The target is a glutaredoxin from Actinomycetes, one of a family of small redox proteins. The site spans several strands and their neighbouring helices and loops, mixing hydrophobic patches with acidic side chains and exposed backbone.

Target sequence: MDHQVLLLTRAGCGLCATAAATLDALAAELGMRWESVDVDIAAEGGQPALRAEYGDRLPVVLLDGVEHSYWEVDEAQLRKDLS

Starting antibody Fv: VH: EVQLVESGGGLVQPGGSLRLSCAASGFTFSDYTMNWVRQAPGKGLEWVGEIKNKIQSYTTHYAESVKGRFTISRDDSKNSLYLQMNSLKTEDTAVYYCARALAIVDERNGLSITLAPWGQGTTVTVSS VL: DIVMTQTPLSLSVTPGQPASISCKSSQSLDLGKDLTYLNWVLQKPGQSPQRLIYEASKLFSGVPDRFSGSGSGTDFTLKISRVEAEDVGVYYCMQTKSYITFGQGTKLEIK

Backbone model:
């Protein structure tokens, strides 16, 4: 089953780099793909909803548009949900 | 006004090298995946490759037809995308476009990907 | 690689008449719920490509409502309800699910 994995981020976010590195490792292992979205840039570009909903707890991982984890990647659960 | 402008095209002999540039303005360049797409004379569009942003480690991917000969790079401090083309062949003759990957988030927080904008293109001719 | 196949490759239409272009993909372009990674772009004569449709059916701002897109999975259609002279050019379907691949293009001409 194909899935969409998003990492919601912000500039200067200390935990975002760690979350991204975890997703890179999972992508390499599982053949999954993921995308990042900077919530401030999206809001500046006319798409403010992600910042409004998630901006207080970045980084956030969305799986198929649904919050999967925040601050860190829940690697064990993500592996289960992607299989 | 989001804008992309390619430059560096020209005439080059087979086996030669050429470096294309793409200058970006009107958006935060460092946040976006960037693409090169080419179009041979009288032919359709062919994707050349992509380079991800910093959060995705600037990872690159290439079409098989150019892998090992072309290298995509970027300099976020200069809002610039580059295409280094080595070992050029006559079939690399084309107009080369840069294009920004645009993520559109829908009401269900799903991400749709498209290319917008496109530059005006720069022409590369590989001929003896 | 996901292969995109367009039909017809060339189309000649009397002004005011409809046009229909088919695009088929070698793999489903749907992802999860309702996402569909199918785009349409238009390249007018002498110009760079410009966006028309995303998610198979959603029009970009500034695209006339005589354009419509439909389809899901592997079968997609672009329709122009009443072709105008400004619509001439080459139409490409483009998938963005797995990197990027284009259809061969459909050249629309006025007869």
């Amino acid at each position: 089953m194909d899935h969409q994995v998003l990492l919601l981020t912000r500039a200067g976010c200390g935990l975002c780099a760690t979350a991204a590195a975890t997703l890179d490792a999972l992508a390499a292992e599982l053949g999954m793909r993921w995308e990042s979205v900077d919530v401030d840039i999206a809001a500046e570009g006319g798409q403010p909803a992600l910042r409004a909903e998630y901006g207080d707890r970045l980084p956030v991982v969305l799986l198929d548009g649904v919050e999967h984890s925040y601050w860190e990647v829940d690697e064990a659960q993500l592996r289960k949900d992607l299989s | 006004e989001v804008q992309l402008v390619e430059s560096g095209g020209g005439l080059v002999q087979p086996g030669g090298s050429l470096r294309l540039s793409c200058a970006a303005s009107g958006f935060t360049f460092s946040d976006y995946t960037m693409n090169w797409v080419r179009q041979a004379p009288g032919k359709g569009l062919e994707w050349v490759g992509e380079i991800k942003n910093k959060i995705q480690s600037y990872t690159t991917h290439y079409a098989e037809s150019v892998k090992g000969r072309f290298t995509i790079s970027r300099d976020d401090s200069k809002n610039s995308l580059y295409l280094q083309m080595n070992s050029l062949k006559t079939e690399d003759t084309a107009v080369y476009y840069c294009a920004r990957a645009l993520a559109i988030v829908d009401e269900r927080n799903g991400l749709s990907i498209t290319l917008a904008p496109w530059g005006q293109g720069t022409t590369v001719t590989v001929s003896s | 690689d996901i292969v995109m196949t367009q039909t017809p490759l060339s189309l000649s239409v009397t002004p005011g008449q409809p046009a229909s272009i088919s695009c088929k993909s070698s793999q489903s372009l749907d992802l999860g719920k309702d996402l569909t990674y199918l785009n349409w772009v238009l390249q007018k004569p002498g110009q760079s490509p410009q966006r028309l449709i995303y998610e198979a059916s959603k029009l970009f701002s500034g695209v006339p409502d005589r354009f419509s897109g439909s389809g899901s999975g592997t079968d997609f259609t672009l329709k122009i309800s009443r072709v105008e002279a400004e619509d001439v050019g080459v139409y490409y379907c483009m998938q963005t699910k797995s990197y990027i691949t284009f259809g061969q293009g459909t050249k629309l001409e006025i007869k």

All structures and binding effects described here were computed, and none was measured in a laboratory. Binder residues are marked HC (heavy chain) or LC (light chain), and unmarked residues belong to the target. Numbering runs sequentially along each chain.

At the start, the first HC loop lay against Ile41, the second reached Cys16, Ala20, Asp24, Trp34 and Glu35, and the third covered Leu6, Val37 and Leu50. The LC met Arg33 and the stretch from Asp2 to Gln4.

## Step 1: HC 108

Lysine went in place of HC Arg108, a third-loop residue that only grazed Gly65. Relative to the starting design, predicted binding was essentially unchanged. The lysine found no steady partner, and HC Ile55 lost contact with Ala20. Exchanging positive side chains at the rim probably mattered little, and arginine stayed.

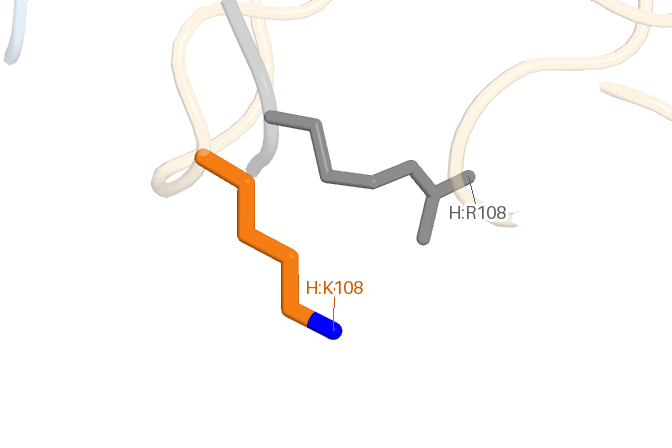
Lysine (orange) in place of HC Arg108 (gray), with no target residue (blue in the close-ups) near enough to draw. These views use one predicted model apiece and draw its polar contacts as dashes; the text counts only contacts that most of the models share.

## Step 2: LC 98

Lysine was tried in place of LC Ser98, which brushed Arg33 from the third LC loop. For modelled binding, the swap was inconsequential. Lysine also scarcely reached Arg33, perhaps keeping the two positive charges too far apart to repel much. Serine was retained.

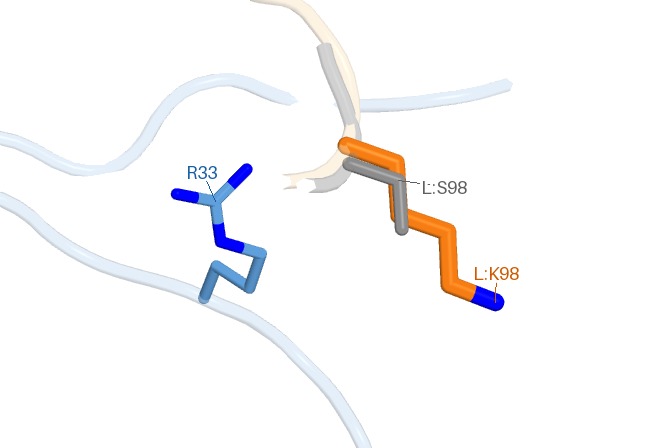
Lysine in place of LC Ser98, beside Arg33.

## Step 3: HC 108

This step put tyrosine in place of HC Arg108, at the fringe of the site by Gly65. There was reason to expect neither stronger nor weaker binding. The ring made the same marginal contact, apparently finding no surface to lie on, and was not kept.

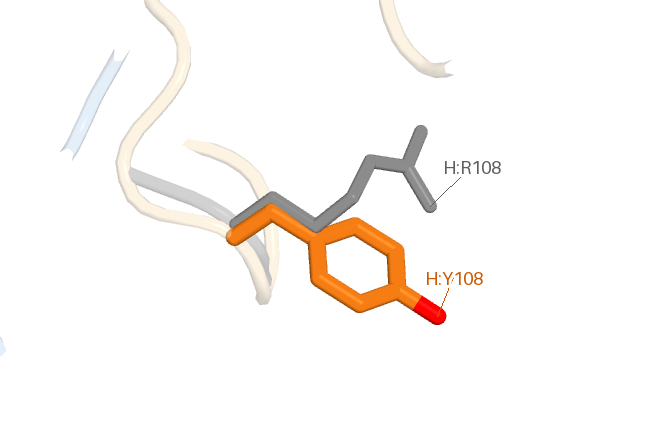
Tyrosine in place of HC Arg108, with no target residue near enough to draw.

## Step 4: HC 103, HC 105 and LC 98

Three swaps came together: aspartate in place of HC Ala103, alanine in place of HC Val105 and tyrosine in place of LC Ser98. HC Ala103 had skimmed Gln47 and LC Ser98 had skimmed Arg33, while HC Val105 rested on Leu50 and hydrogen-bonded to Gln47 through its own backbone. The prediction classed this mutant as strongly affinity-reducing, and it was dropped.

The aspartate lay against Val37, the new alanine kept Leu50 but lost the Gln47 bond, and the tyrosine hardly met Arg33. HC Ile55 shifted from Cys16 and Ala20 to Trp34, and HC Asn109 left Leu50. A charge beside hydrophobic Val37 and thinner cover over Leu50 were both plausible costs, but neither was isolated.

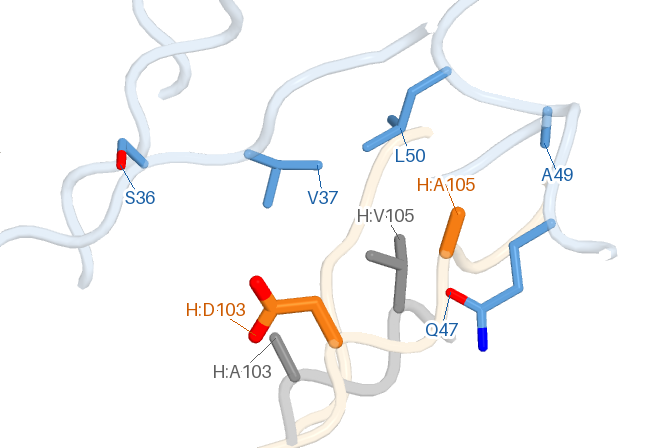
Aspartate in place of HC Ala103 and alanine in place of HC Val105, near Val37, Gln47 and Leu50.

## Step 5: HC 111

Threonine went in place of HC Leu111, which nestled against Leu6, Glu35 and Val37 from the third loop while its backbone bonded to Gln4. Compared with the best design so far, predicted binding deteriorated. Threonine held Gln4 and Leu6 but lost the other two contacts; HC Asn109 also stopped packing against Gly65, and LC Leu31 against Asp2. The shorter, more polar side chain probably covered these strands less well, so leucine stayed.

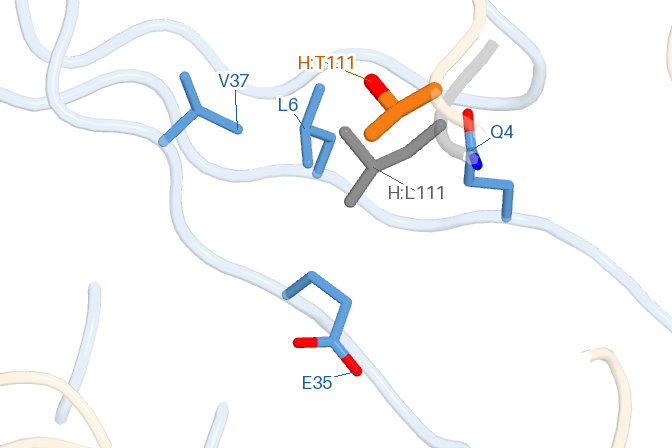
Threonine in place of HC Leu111, with Gln4, Leu6, Glu35 and Val37.

## Step 6: HC 103

Glutamine was put in place of HC Ala103, a third-loop residue in faint contact with Gln47. For computed binding to the target, the swap was beneficial. The glutamine hydrogen-bonded to the backbone of Ser36, and HC Gln56 gained a bond to that backbone too. Its long, neutral amide seemed to suit an exposed strand that alanine could not bond to. This became the best design so far.

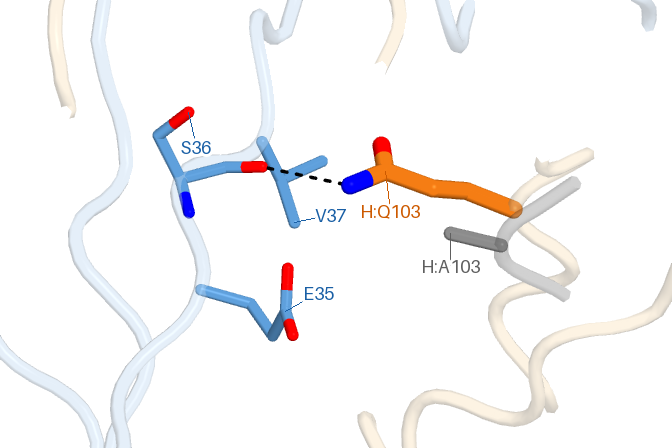
Glutamine in place of HC Ala103, with Glu35, Ser36 and Val37.

## Step 7: HC 52, HC 53 and HC 57

The second loop received arginine in place of HC Lys52, glutamine in place of HC Asn53 and glycine in place of HC Ser57. The old residues had made, respectively, a salt bridge to Glu35 and hydrogen bonds to Ser36 and Asp24. Binding was expected to be about as strong as before.

Arginine kept the bridge and bonded to the Trp34 backbone, but came near the like-charged Arg33. Glutamine bonded to the Ser36 backbone, while glycine gave up the Asp24 bond. Other contacts shifted too, with HC Gln56 losing its bond to Ser36. Gains and losses may have cancelled, and the set was not carried forward.

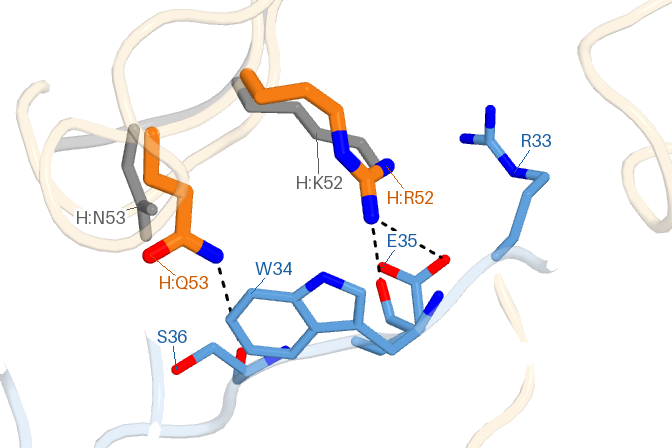
Arginine in place of HC Lys52 and glutamine in place of HC Asn53, along Arg33 to Ser36.

## Step 8: HC 103

Methionine went in place of HC Gln103, which had bonded to the Ser36 backbone. This mutant was computed to be affinity-reducing. Methionine leaned on Glu35 and its backbone bonded to Gln47, but neither it nor HC Gln56 now bonded to Ser36, and HC Leu111 left Val37. Methionine is similar in length to glutamine, so the amide was probably what mattered. Glutamine stayed.

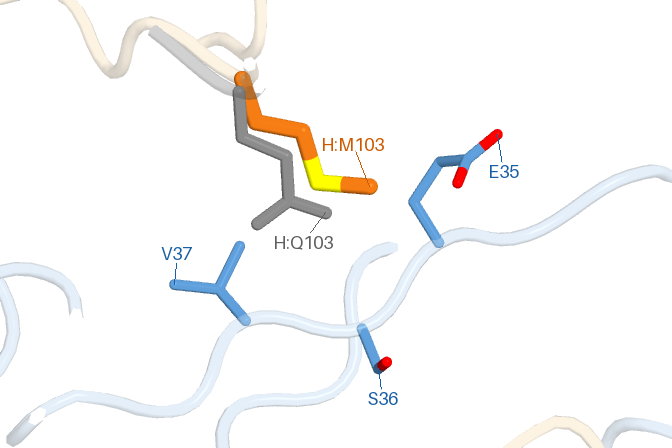
Methionine in place of HC Gln103, with Glu35, Ser36 and Val37.

## Step 9: HC 110

Leucine was tried in place of HC Gly110, a third-loop residue that only just reached Gln4. Relative to the best design so far, modelled binding improved. Leucine settled against Asp64, although HC Asn109 lost its bond to Tyr54 and HC Leu111 its contact with Val37. Adding a side chain against this target loop likely outweighed those losses, and the swap was carried forward.

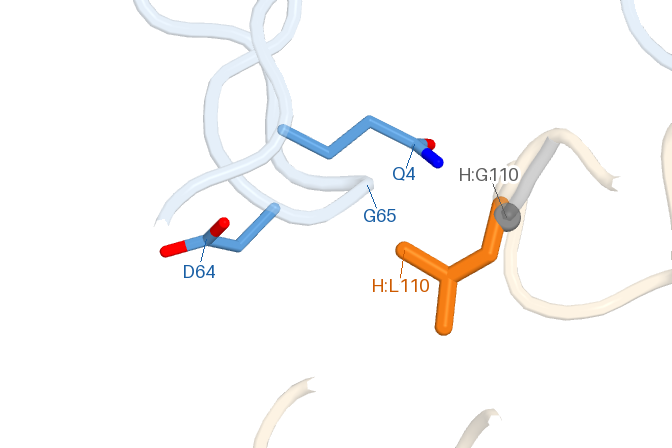
Leucine in place of HC Gly110, with Gln4, Asp64 and Gly65.

## Step 10: HC 108

Tyrosine again went in place of HC Arg108, which still only skirted Gly65 in the updated design. The swap was of little consequence for predicted binding. Tyrosine remained peripheral, which probably explained the result; elsewhere, HC Leu111 regained Val37 and HC Gln56 stopped packing against Ser36. Arginine was retained.

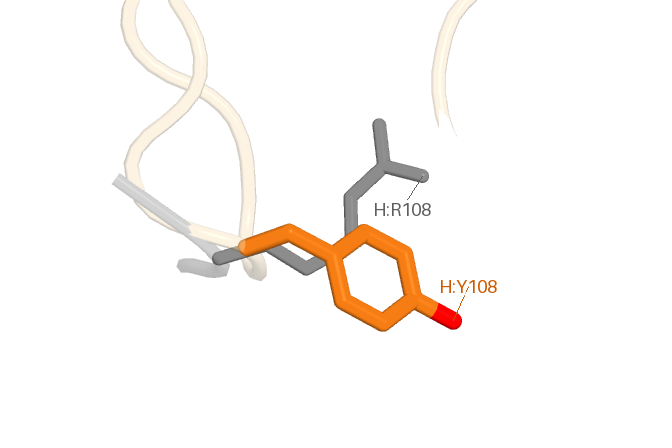
Tyrosine in place of HC Arg108, with no target residue in drawing range.

## Step 11: HC 108

Aspartate in place of HC Arg108 reversed the charge at the same glancing contact with Gly65. The calculation gave reason to expect neither tighter nor looser binding. Aspartate hardly met the target, and contacts elsewhere shifted as in step 10. Charge appeared unimportant here, and the swap was left out.

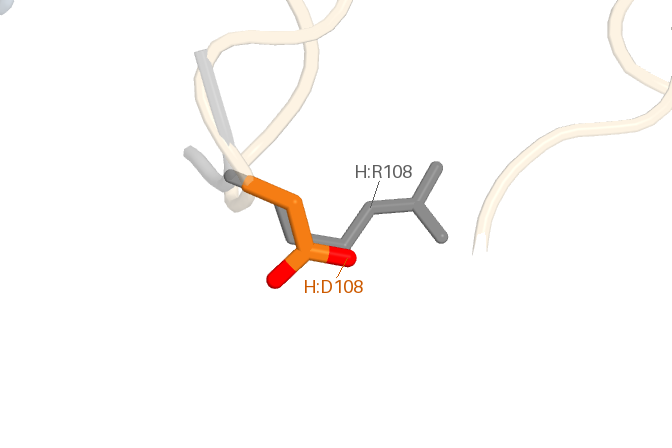
Aspartate in place of HC Arg108, with no target residue close enough to show.

## Step 12: HC 110

Arginine went in place of HC Leu110, which rested on Asp64. The mutant was predicted to be affinity-neutral. Arginine lay against Asp64 without forming a salt bridge, and HC Leu111 regained Val37. The contact therefore seemed to depend more on bulk than on opposite charge. Leucine stayed.

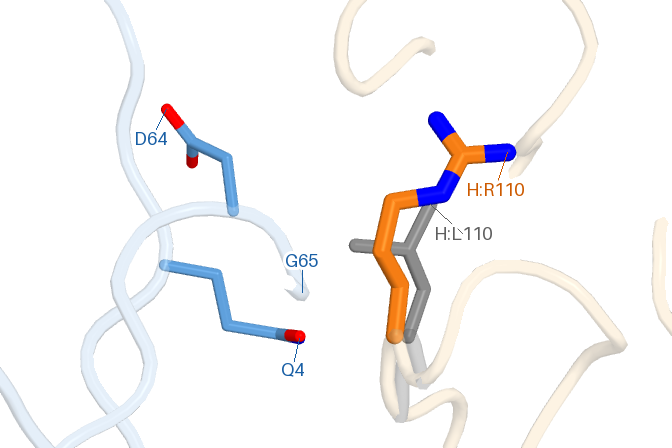
Arginine in place of HC Leu110, with Gln4, Asp64 and Gly65.

## Step 13: LC 98

Glutamine was put in place of LC Ser98, at the edge of Arg33. Against the best design so far, computed binding held steady. The longer side chain engaged Arg33 no more than serine had, suggesting that its amide found no partner. It was not kept.

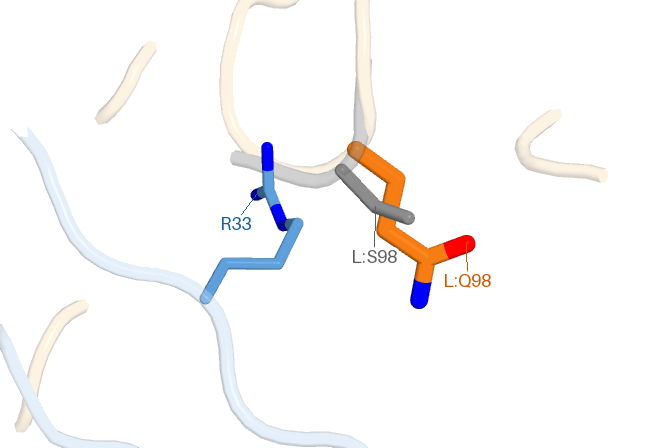
Glutamine in place of LC Ser98, beside Arg33.

## Step 14: HC 110, HC 111 and LC 31

This step combined glutamate in place of HC Leu110, histidine in place of HC Leu111 and aspartate in place of LC Leu31. The first leucine had touched Asp64, the second Gln4, Leu6 and Glu35, and the third, in the first LC loop, Asp2, His3 and Gln4. For predicted binding, the combination was very harmful and was dropped.

The complex could not be modelled reliably, so the new contacts were unknown. Losing three hydrophobic side chains while bringing negative charges toward Asp64 and Asp2 was a plausible cause, though no single swap could be blamed.

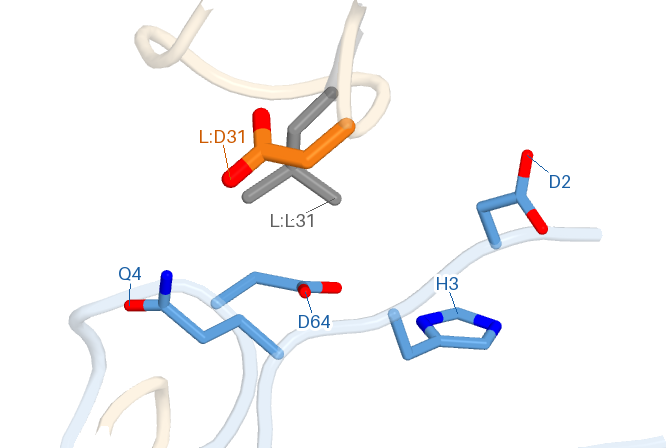
Aspartate in place of LC Leu31, with the variant overlaid on the earlier design's pose near Asp2, His3, Gln4 and Asp64.

## Step 15: HC 110

Tyrosine went in place of HC Leu110, the side chain lying on Asp64. There was reason to expect much the same binding strength. Tyrosine kept that contact and bonded to the Asp64 backbone. HC Asn109 gained a bond to the Gly65 backbone and HC Leu111 regained Val37, but some packing against Asp2, Gln4 and Ser36 was lost. These changes may have balanced out, and leucine was retained.

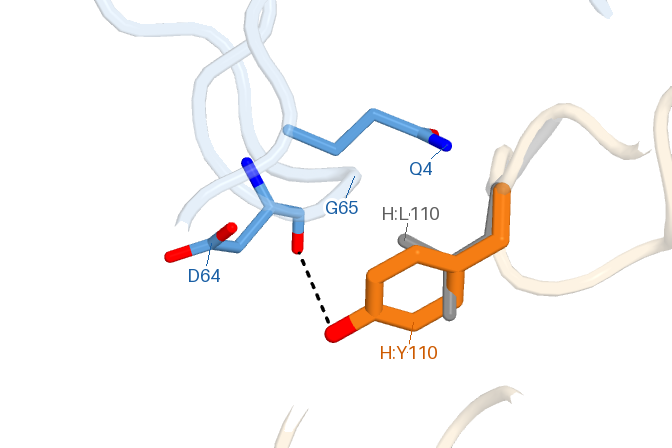
Tyrosine in place of HC Leu110, with Gln4, Asp64 and Gly65.

## Step 16: LC 98

Tryptophan was tried in place of LC Ser98, which made only slight contact with Arg33. The prediction classed this mutant as affinity-neutral. The ring lay against Arg33, which also formed a salt bridge with HC Glu50. However, the LC Lys97 backbone lost its bond to Arg33, and HC Ile55 left Cys16 and Ala20. One set of contacts was apparently traded for another, and serine stayed.

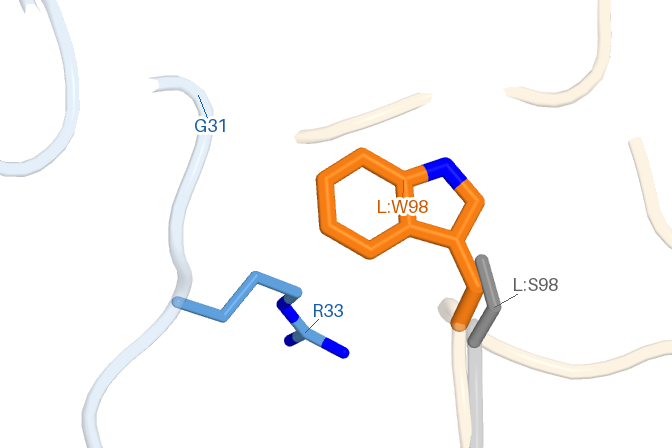
Tryptophan in place of LC Ser98, with the target's Gly31 and Arg33.

## Step 17: HC 31, HC 106 and HC 108

Serine went in place of HC Asp31, asparagine in place of HC Asp106 and phenylalanine in place of HC Arg108. HC Asp31, in the first loop, had touched Ile41 close to the like-charged Asp38. In the third loop, HC Asp106 had no steady partner and HC Arg108 grazed Gly65. Relative to the best design so far, predicted binding improved, and all three swaps were kept.

Serine still touched Ile41, while the other two new residues remained largely clear of the target. HC Thr28 gained Ile41 and HC Leu111 regained Val37, though HC Asn53 lost its bond to Ser36 and LC Tyr99 left Arg33. Relief of repulsion from Asp38 was the likeliest explanation, but no variant isolated it.

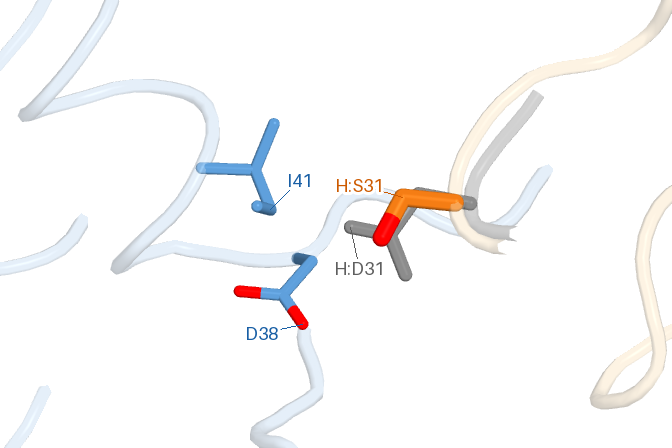
Serine in place of HC Asp31, with Asp38 and Ile41.

## The best design overall

The step 17 design ranked highest, with predicted binding far better than at the start and a confidently modelled interface. It carried HC Ser31, HC Gln103, HC Asn106, HC Phe108 and HC Leu110.

Final sequence: VH: EVQLVESGGGLVQPGGSLRLSCAASGFTFSSYTMNWVRQAPGKGLEWVGEIKNKIQSYTTHYAESVKGRFTISRDDSKNSLYLQMNSLKTEDTAVYYCARALQIVNEFNLLSITLAPWGQGTTVTVSS VL: DIVMTQTPLSLSVTPGQPASISCKSSQSLDLGKDLTYLNWVLQKPGQSPQRLIYEASKLFSGVPDRFSGSGSGTDFTLKISRVEAEDVGVYYCMQTKSYITFGQGTKLEIK

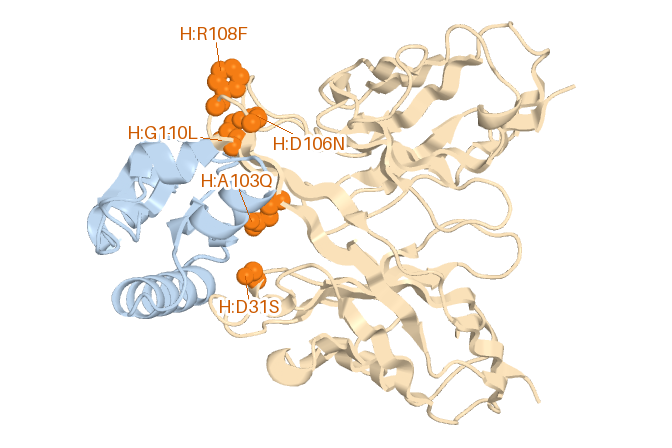
The whole final complex, with the target pale blue, the binder pale orange and side chains that differ from the start as orange spheres.

## What the predictions favoured

The clearest preferences lay in the third HC loop. The predictions favoured glutamine at HC 103 to bond with the Ser36 backbone, hydrophobic leucine at HC 111 to cover Leu6, Glu35 and Val37, and a sizeable side chain at HC 110 against Asp64, where leucine, arginine and tyrosine served about equally. A neutral residue at HC 31, near Asp38, also appeared preferable, though only a combined swap supported this.

Around these, the modelled interface rested on hydrophobic contacts from HC Tyr32, HC Ile55, HC Val105 and LC Leu31, hydrogen bonds from HC Gln56, and salt bridges from HC Lys52 to Glu35 and LC Lys97 to Asp2. None of these was varied alone. HC 108 and LC 98 accepted every single swap tried without a clear predicted gain.

The predictions argued against a short polar residue at HC 111, glycine at HC 110 and loss of the amide at HC 103. Less certainly, they warned against trimming HC Val105 or placing acidic side chains beside Val37, Asp2, Asp38 or Asp64.